The target is a DUF2190 family protein from Alphaproteobacteria.

Target sequence: MKNFVQPGNYVTVTAPAGGITSGDGVLVGHLFGVATTTAKEGEECEIATNGVYDLAKDTGEALTAGAPVYWNASAGEVTTTATDNLRIGTALLAAATAATTGRVLITGHAI

Starting antibody Fv, numbered sequentially along each chain: VH: EVQLVESGGGLVQPGGSLRLSCATSGYSISNSVMHWMRQAPGKGLEWVAGIDVLRDRTSYADSVKGRFTISVDKSKNTLYLQMNSLRAEDTAVYYCARYGKSESDNVEYFIDVWGQGTLVTVSS VL: DIQMTQSPSSLSASVGDRVTITCRASQDIYNILNWYQQKPGKAPKLLIYYASSLQSGVPSRFSGSGSGTDYTLTISSLQPEDFATYYCQQDFLYPITFGAGTKVEIK

The two are predicted to dock like this:
Amino acid sequence: MKNFVQPGNYVTVTAPAGGITSGDGVLVGHLFGVATTTAKEGEECEIATNGVYDLAKDTGEALTAGAPVYWNASAGEVTTTATDNLRIGTALLAAATAATTGRVLITGHAI
Amino acid sequence: EVQLVESGGGLVQPGGSLRLSCATSGYSISNSVMHWMRQAPGKGLEWVAGIDVLRDRTSYADSVKGRFTISVDKSKNTLYLQMNSLRAEDTAVYYCARYGKSESDNVEYFIDVWGQGTLVTVSS
Amino acid sequence: DIQMTQSPSSLSASVGDRVTITCRASQDIYNILNWYQQKPGKAPKLLIYYASSLQSGVPSRFSGSGSGTDYTLTISSLQPEDFATYYCQQDFLYPITFGAGTKVEIK
């Protein structure tokens, strides 16, 4: 196929303002992934677009298994609040309110 | 071995203040969620306050809001509870506690470590 | 706030008995419920987390079950060291709340 470029499990993006650290969630428009490397603002970095990841979670919110999760870009964490946030995946496991991370199956598409 | 040791309890008059300390060892408090719990003599367990140390986010039971302050000194690996405007109903054994992870799946489910407690008595 | 209603408040039992303690939450807590054992003068000890998962080092005679609002701790064959007070605890929402406790006493 002449139009195949790459499998798409990992894609290169430009690190946003403030840079990124390996393991961070990264939202670029409607593309969401998990950084595989640490990069300063403006540097290229690779993000994983699918899989199950432990992502930072607001320690004032619980997750339930199977719940949709959204990305709070300003806080750099998952949230259950849909308003003003794009959906990035689904909670794979429950997370107690005090839990610092949530286990999330991501889709690569933020909607 | 993870250890939590509370200190600073004692007898205080109503309206007084105390600062409780929780010395932690065997792990770094810097990325932990820590809680204070209490138990009045002959009564059940009550959650008092929690702190997400990394994010510096605090939460309080309604019974202590505005009077108690939870804090951490990361350099001393120590959790604090500043208790002001103490009342007789604050009389209890105070425990510090660490929020922990299950080793089987590395998920944070529960409070896994408690200190042995320090008694606070608020009495005239 | 989520209220945890624990019953019974006390019970008398003999060594070898099957003991069942129940805990009802005022709303769904999605299995984010723990069980603790406390002996006099000691700190609580975690037995069960996430409704049914057994903590490391806890004897297999302890088990947890339930979902939604209704949860149960079972001791299949009571031993002398199991005479203590037991608490359920929800961790779904702040404030974290406990049941009032169940004292298990020698018959």
């Amino acid at each position: 196929m002449k139009n195949f470029v790459q499998p798409g499990n990992y894609v290169t993006v430009t690190a946003p303002a403030g840079g990124i650290t390996s393991g961070d969630g990264v939202l670029v428009g409607h593309l969401f992934g998990v950084a595989t490397t640490t990069a300063k603002e403006g540097e290229e970095c690779e993000i994983a677009t699918n899989g199950v990841y432990d992502l930072a979670k607001d320690t004032g919110e619980a997750l339930t298994a199977g719940a949709p999760v959204y990305w709070n870009a300003s806080a750099g964490e998952v949230t259950t609040t849909a308003t003003d946030n794009l959906r990035i995946g689904t909670a794979l496991l429950a997370a107690a309110t005090a839990a610092t991370t949530g286990r999330v199956l991501i889709t690569g598409h933020a909607i | 071995e993870v250890q939590l040791v509370e200190s600073g309890g004692g007898l205080v008059q109503p309206g007084g203040s105390l600062r409780l300390s929780c010395a932690t060892s065997g792990y770094s408090i810097s990325n932990s969620v820590m809680h204070w719990m209490r138990q009045a003599p002959g009564k059940g367990l009550e959650w008092v306050a929690g702190i997400d140390v990394l994010r510096d986010r605090t939460s309080y039971a309604d019974s202590v809001k505005g009077r108690f302050t939870i804090s951490v000194d990361k350099s001393k690996n120590t959790l604090y509870l500043q208790m002001n405007s103490l009342r007789a109903e604050d009389t209890a054994v105070y425990y510090c506690a660490r929020y922990g992870k299950s080793e089987s799946d590395n998920v944070e489910y529960f409070i896994d470590v408690w200190g042995q407690g320090t008694l606070v008595t608020v009495s005239s | 706030d989520i209220q945890m209603t624990q019953s019974p408040s006390s019970l008398s039992a003999s060594v070898g008995d099957r003991v069942t303690i129940t805990c009802r939450a005022s709303q769904d807590i999605y299995n984010i419920l723990n069980w603790y054992q406390q002996k006099p003068g000691k700190a609580p000890k975690l037995l069960i987390y996430y409704a049914s998962s057994l903590q490391s080092g806890v004897p297999s005679r302890f088990s947890g079950s339930g979902s939604g609002t209704d949860y149960t701790l079972t001791i299949s064959s009571l031993q002398p060291e199991d005479f203590a007070t037991y608490y359920c605890q929800q961790d779904f929402l702040y404030p974290i709340t406990f049941g009032a406790g169940t004292k298990v006493e020698i018959k």

All structures and changes in binding described here are computed, and none has been confirmed by measurement.

The first variant puts leucine in place of heavy Arg57 and isoleucine in place of light Tyr30, and it is predicted to be severely damaging. In the starting design, which is the baseline, the arginine forms salt bridges with target Asp58 and Glu77, and the tyrosine rests against target Thr64. Leucine cannot pair with those acids, but the variant has no reliable docked structure, and neither mutation can be blamed alone.

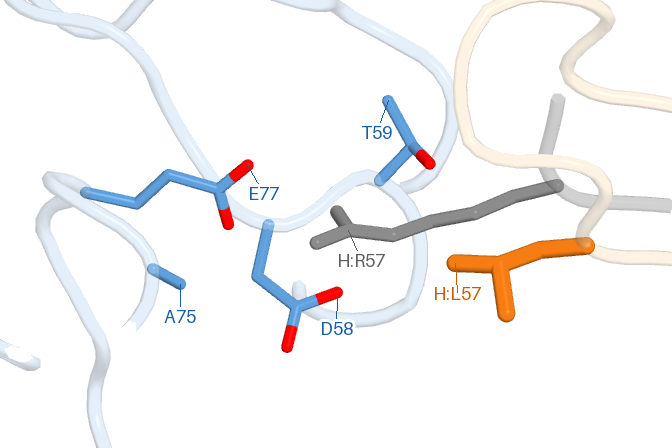
Leucine in place of heavy Arg57 near target Asp58 and Glu77, with the old side chain gray, the new one orange and the target blue. The close-ups each come from a single predicted structure, whose polar contacts are dashed; a bond that most other predictions lack is treated as absent in the text.

With aspartate in place of heavy Arg57 and histidine in place of light Tyr94, computed binding goes down sharply. Again the complex cannot be modelled with confidence. Aspartate would plausibly repel target Asp58 and Glu77, although replacing the tyrosine that lies against target Thr97 may also contribute.

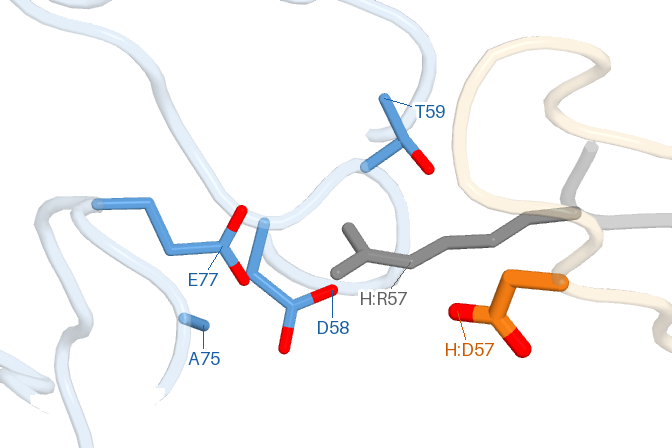
Aspartate in place of heavy Arg57, with target Asp58 and Glu77.

Lysine in place of light Tyr94 ranks lower than the baseline. It leaves target Thr97 to touch Gly60 and hydrogen bond to the Thr59 backbone. Light Asp91 gains hydrogen bonding to target Thr97, while heavy Arg55 and Glu108 lose bonds to the target backbone. A flexible, charged chain seems a poor substitute for the broad aromatic ring.

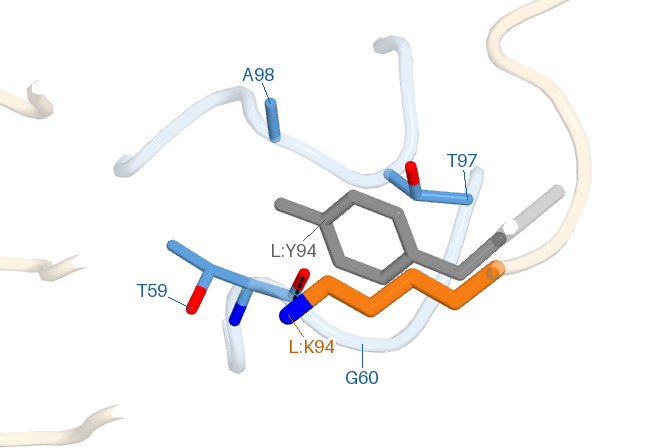
Lysine in place of light Tyr94, with target Thr59, Gly60 and Thr97.

Glutamate in place of heavy Asp52 is predicted to be neutral. The longer acid keeps the hydrogen bond and close fit with target Thr59 and also reaches Thr100. Either carboxylate apparently serves the threonine, and the baseline keeps aspartate.

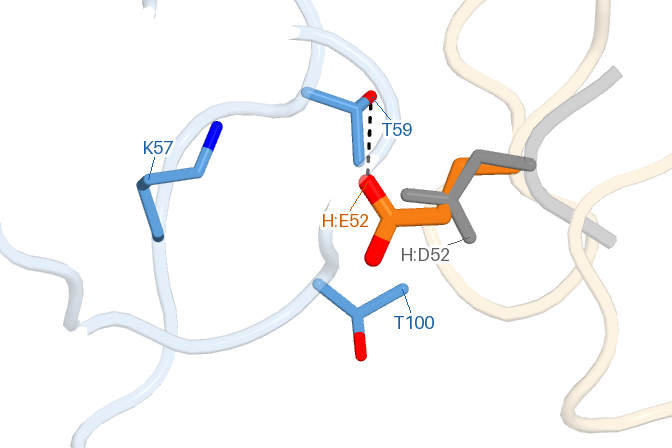
Glutamate in place of heavy Asp52, with target Thr59 and Thr100.

Proline in place of light Ile32 is predicted to be tolerated, without a gain. Isoleucine touches target Ala94 and Ala96, whereas proline reaches only Ala96. Losses and gains elsewhere, chiefly in the heavy CDR3 loop, may offset one another.

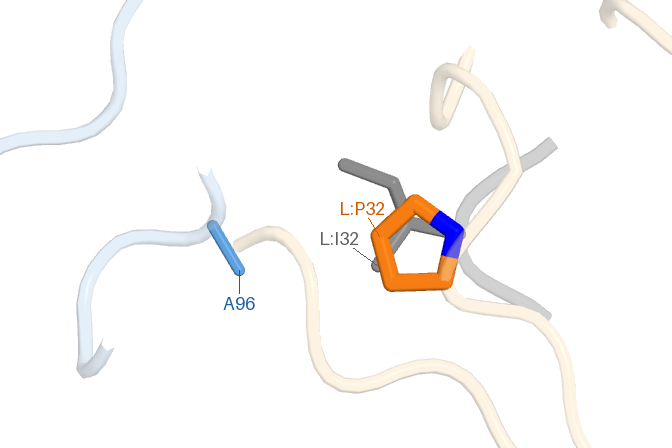
Proline in place of light Ile32 beside target Ala96, with the old binder overlaid on the new pose.

Computed binding also holds steady with glutamate in place of light Ile32. This side chain likewise keeps target Ala96 and gives up Ala94, while heavy Asp105 gains a salt bridge with target Arg103. The position does not seem to require a hydrophobic residue, but isoleucine stays.

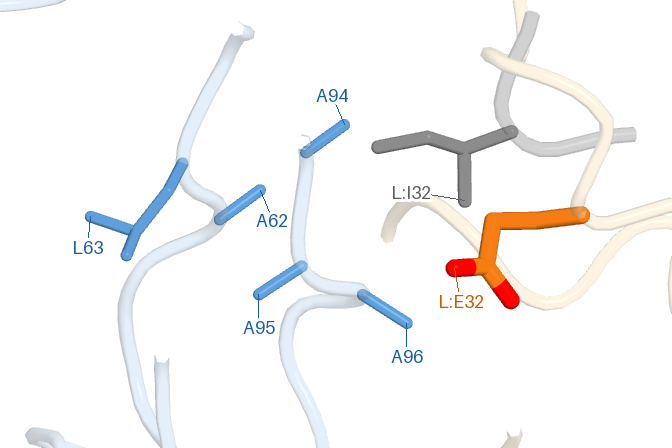
Glutamate in place of light Ile32, with target Ala94 and Ala96.

A variant with threonine in place of heavy Tyr99 ranks about level with the baseline and is not adopted. The ring covers target Ala98 and Ala99, whereas threonine only grazes Ala98. That packing appears to contribute little.

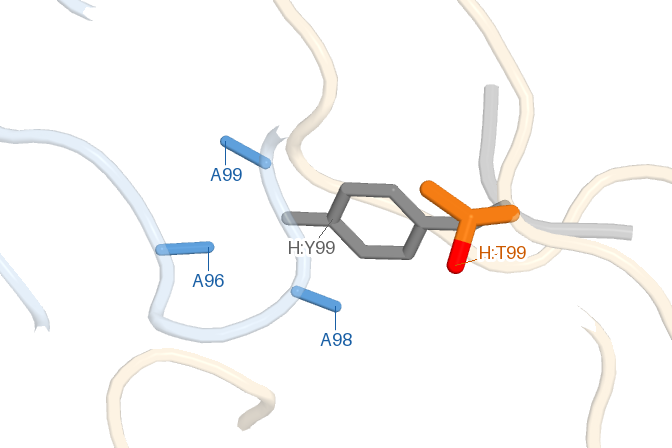
Threonine in place of heavy Tyr99, with target Ala98 and Ala99.

Asparagine in place of heavy Arg55 is predicted to be advantageous and enters the baseline. The arginine forms a salt bridge with target Glu77 and hydrogen bonds to the backbone of Lys57 and Thr100, yet asparagine merely brushes Glu77. Local contacts therefore do not explain the gain. It may come from heavy CDR3, which loses packing against target Ala99 but finds new partners: heavy Asp105 trades a backbone hydrogen bond for a salt bridge with target Arg103, and heavy Asn106 bonds to target Asp54 and Thr101.

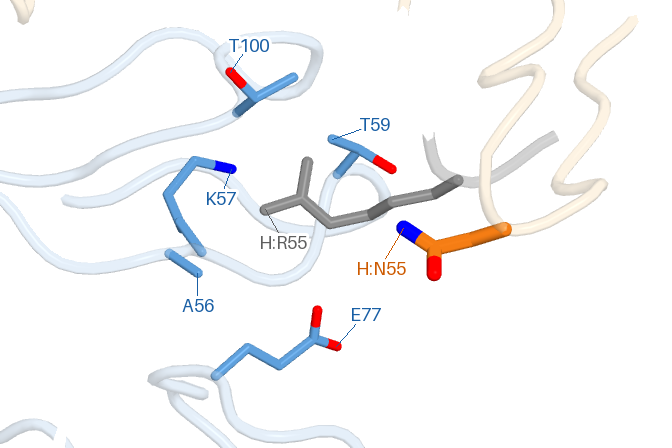
Asparagine in place of heavy Arg55, with target Lys57, Glu77 and Thr100.

Tyrosine in place of heavy Glu108, together with serine in place of light Leu93, is predicted to stabilize the complex, and both are carried forward. In the baseline the glutamate has no lasting partner, whereas the tyrosine lies against target Ala94. Light position 93 touches the target only faintly with either residue.

Around them, heavy Lys101 gains a salt bridge with target Asp54, heavy Val107 meets target Leu93, and light Ile32 regains target Ala94. The bonds from heavy Asp105 to target Arg103 and heavy Asn106 to target Asp54 disappear, as does a hydrogen bond from heavy Arg57 to target Thr59. Better coverage of the nonpolar patch around Ala94 is a plausible reason for the gain, but the credit belongs to the pair.

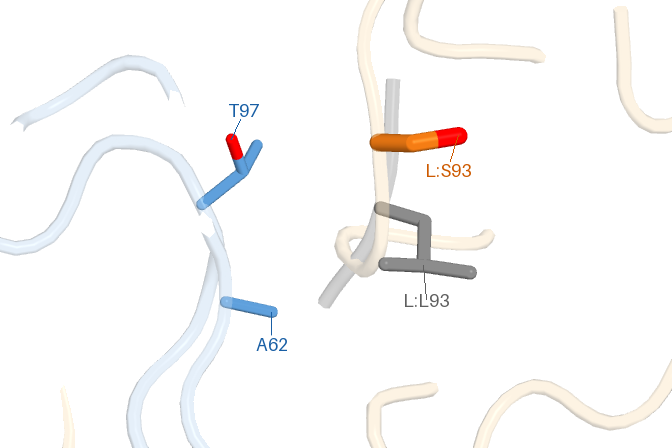
Serine in place of light Leu93, with target Ala62 and Thr97.

Leucine in place of heavy Lys101 is predicted to be deleterious. The salt bridge with target Asp54 vanishes, and leucine finds no stable contact to replace it. This suggests that the charge pair does useful work.

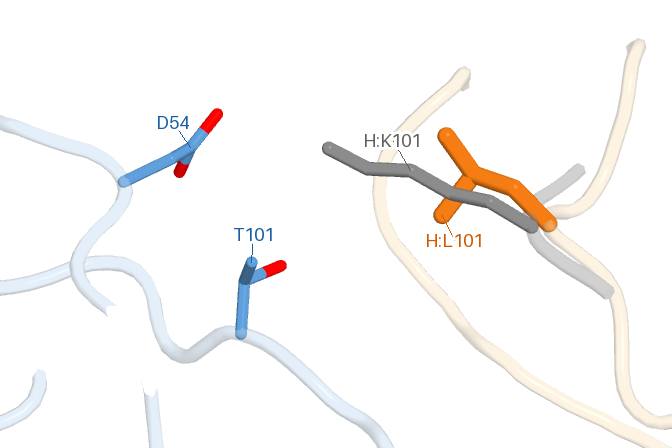
Leucine in place of heavy Lys101, with target Asp54 and Thr101.

With phenylalanine in place of heavy Glu103, computed binding goes down. Neither residue engages the target consistently, but heavy Lys101 loses its bridge to target Asp54 and light Ile32 loses target Ala94. The effect is probably indirect, perhaps through the shape of heavy CDR3.

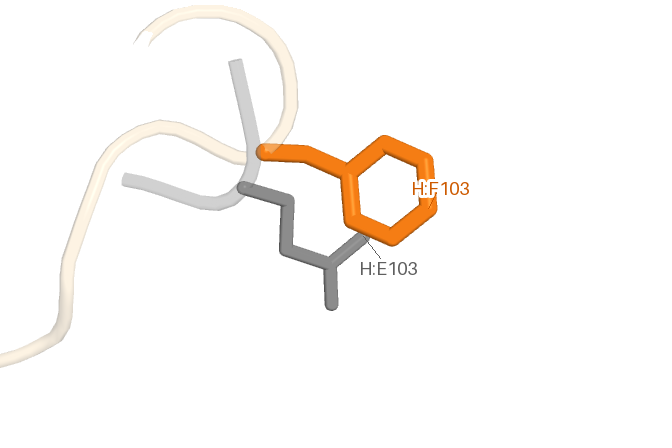
Phenylalanine in place of heavy Glu103, with no target residue close enough to be drawn.

Phenylalanine in place of light Ile32 ranks far lower than the baseline. The ring adds target Ala95 to the existing contacts with Ala94 and Ala96, but light Asp91 loses its packing against Ala96. Since proline and glutamate are tolerated on the earlier baseline, the likely problem is bulk: a large, rigid ring may crowd this alanine-rich loop even as it touches more of it.

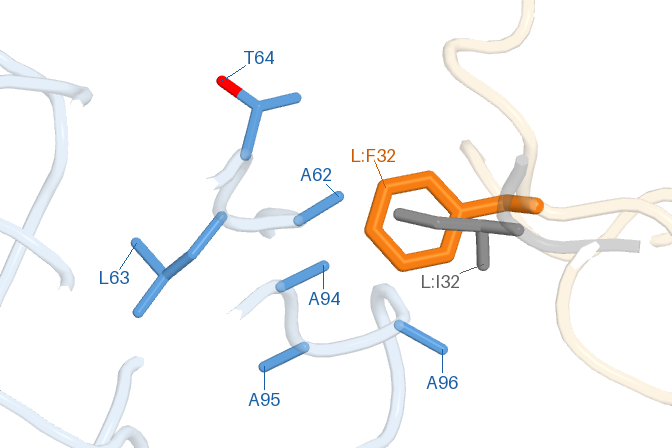
Phenylalanine in place of light Ile32, with target Ala94, Ala95 and Ala96.

Lysine in place of light Tyr94, now on the updated baseline, is predicted to destabilize the complex greatly. It again hydrogen bonds to the backbone of target Thr59, and this time it stays against Thr97. However, heavy Lys101 separates from target Asp54, and heavy Tyr109 loses its hydrogen bond to target Thr101. In both settings lysine weakens heavy-chain contacts, so the tyrosine may help seat the whole antibody.

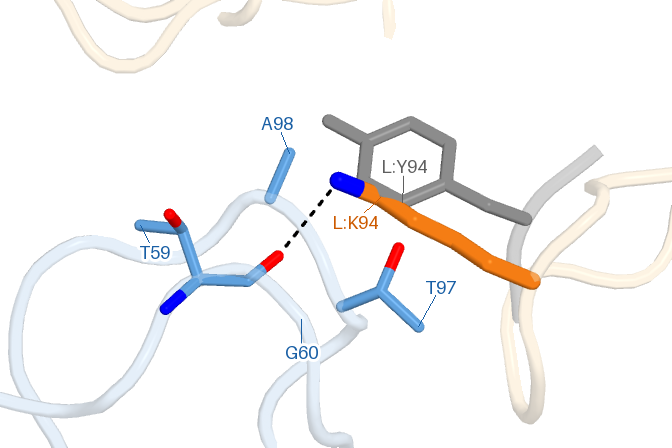
Lysine in place of light Tyr94 on the updated baseline, with target Thr59 and Thr97.

Phenylalanine in place of heavy His35 is predicted to be neutral, and histidine is retained. A glancing contact with target Ala98 becomes a closer one. As at heavy position 99, the amount of packing on this alanine seems to matter little.

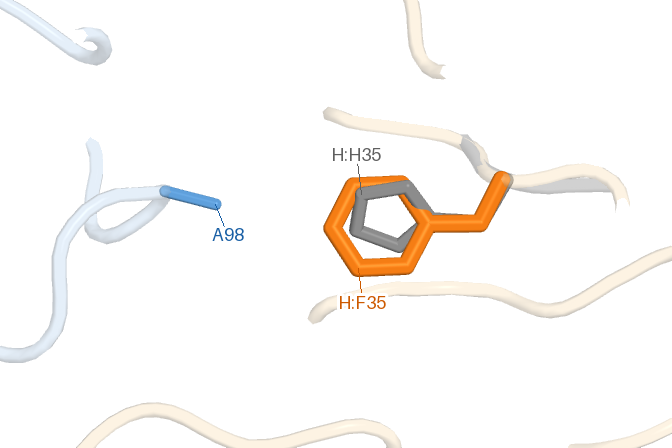
Phenylalanine in place of heavy His35, with target Ala98.

Isoleucine in place of heavy Val107 leaves computed binding essentially unchanged, and valine stays. Both branched side chains sit against target Leu93, and the extra carbon brings no new partner.

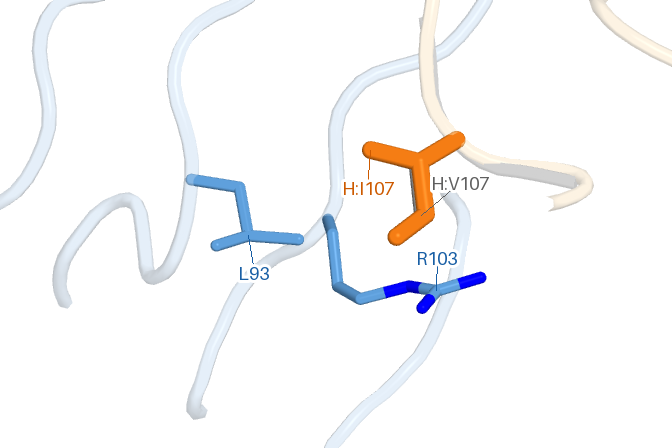
Isoleucine in place of heavy Val107, with target Leu93 and Arg103.

Arginine in place of light Phe92, combined with leucine in place of light Tyr94, is predicted to be highly damaging. The original rings rest against target Ala62 and Thr97, respectively. Arginine instead forms a salt bridge with target Glu61 and hydrogen bonds with Thr80 and the Ala62 backbone, while leucine contacts target Gly60, Thr97 and Ala98. But the antibody shifts, breaking the links from heavy Lys101 to target Asp54 and heavy Tyr109 to target Thr101. The new contacts apparently cannot repay that displacement, and the two mutations' shares remain unresolved.

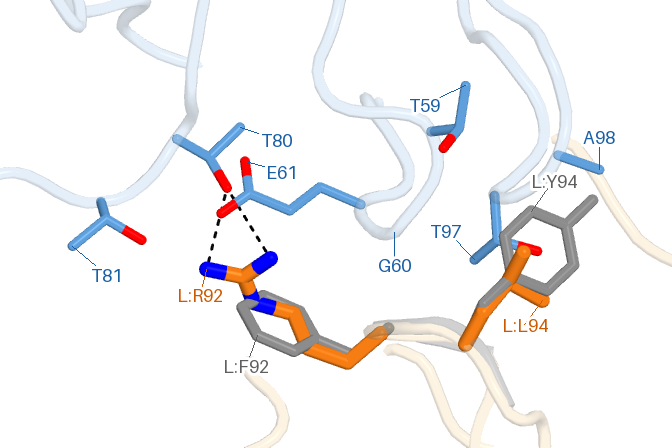
Arginine in place of light Phe92 and leucine in place of light Tyr94 near target Gly60, Glu61, Thr80 and Thr97, with the old binder overlaid on the new pose.

The best design overall carries heavy Asn55, heavy Tyr108 and light Ser93. It ranks higher than the starting antibody, and its interface is modelled with confidence.

Final sequence: VH: EVQLVESGGGLVQPGGSLRLSCATSGYSISNSVMHWMRQAPGKGLEWVAGIDVLNDRTSYADSVKGRFTISVDKSKNTLYLQMNSLRAEDTAVYYCARYGKSESDNVYYFIDVWGQGTLVTVSS VL: DIQMTQSPSSLSASVGDRVTITCRASQDIYNILNWYQQKPGKAPKLLIYYASSLQSGVPSRFSGSGSGTDYTLTISSLQPEDFATYYCQQDFSYPITFGAGTKVEIK

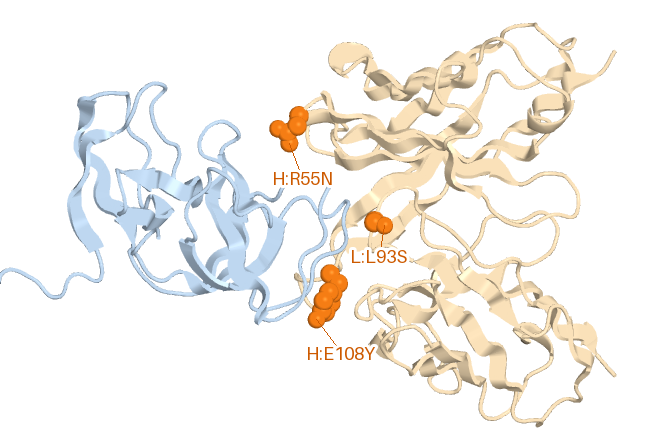
The final complex, with the target pale blue, the antibody pale orange and the side chains that differ from the start as orange spheres.

Against this target, the predictions favor positive charges facing its acids: lysine at heavy 101 for Asp54, and probably arginine at heavy 57 for Asp58 and Glu77, though that residue is only ever changed alongside another. At heavy 55, the smaller, neutral asparagine is preferred to arginine. Either acid at heavy 52 suits target Thr59, and heavy Tyr109 supplies hydrogen bonds to target Thr100 and Thr101.

Along the target stretch from Leu93 to Ala99, they favor valine or isoleucine at heavy 107, tyrosine at heavy 108 (paired with light Ser93), a modestly sized residue at light 32 and tyrosine at light 94. Extra packing on target Ala98 brings no computed benefit. They argue against a bulky ring at light 32, lysine at light 94, phenylalanine at heavy 103, and new contacts that come at the price of shifting the antibody or breaking its salt bridge to target Asp54.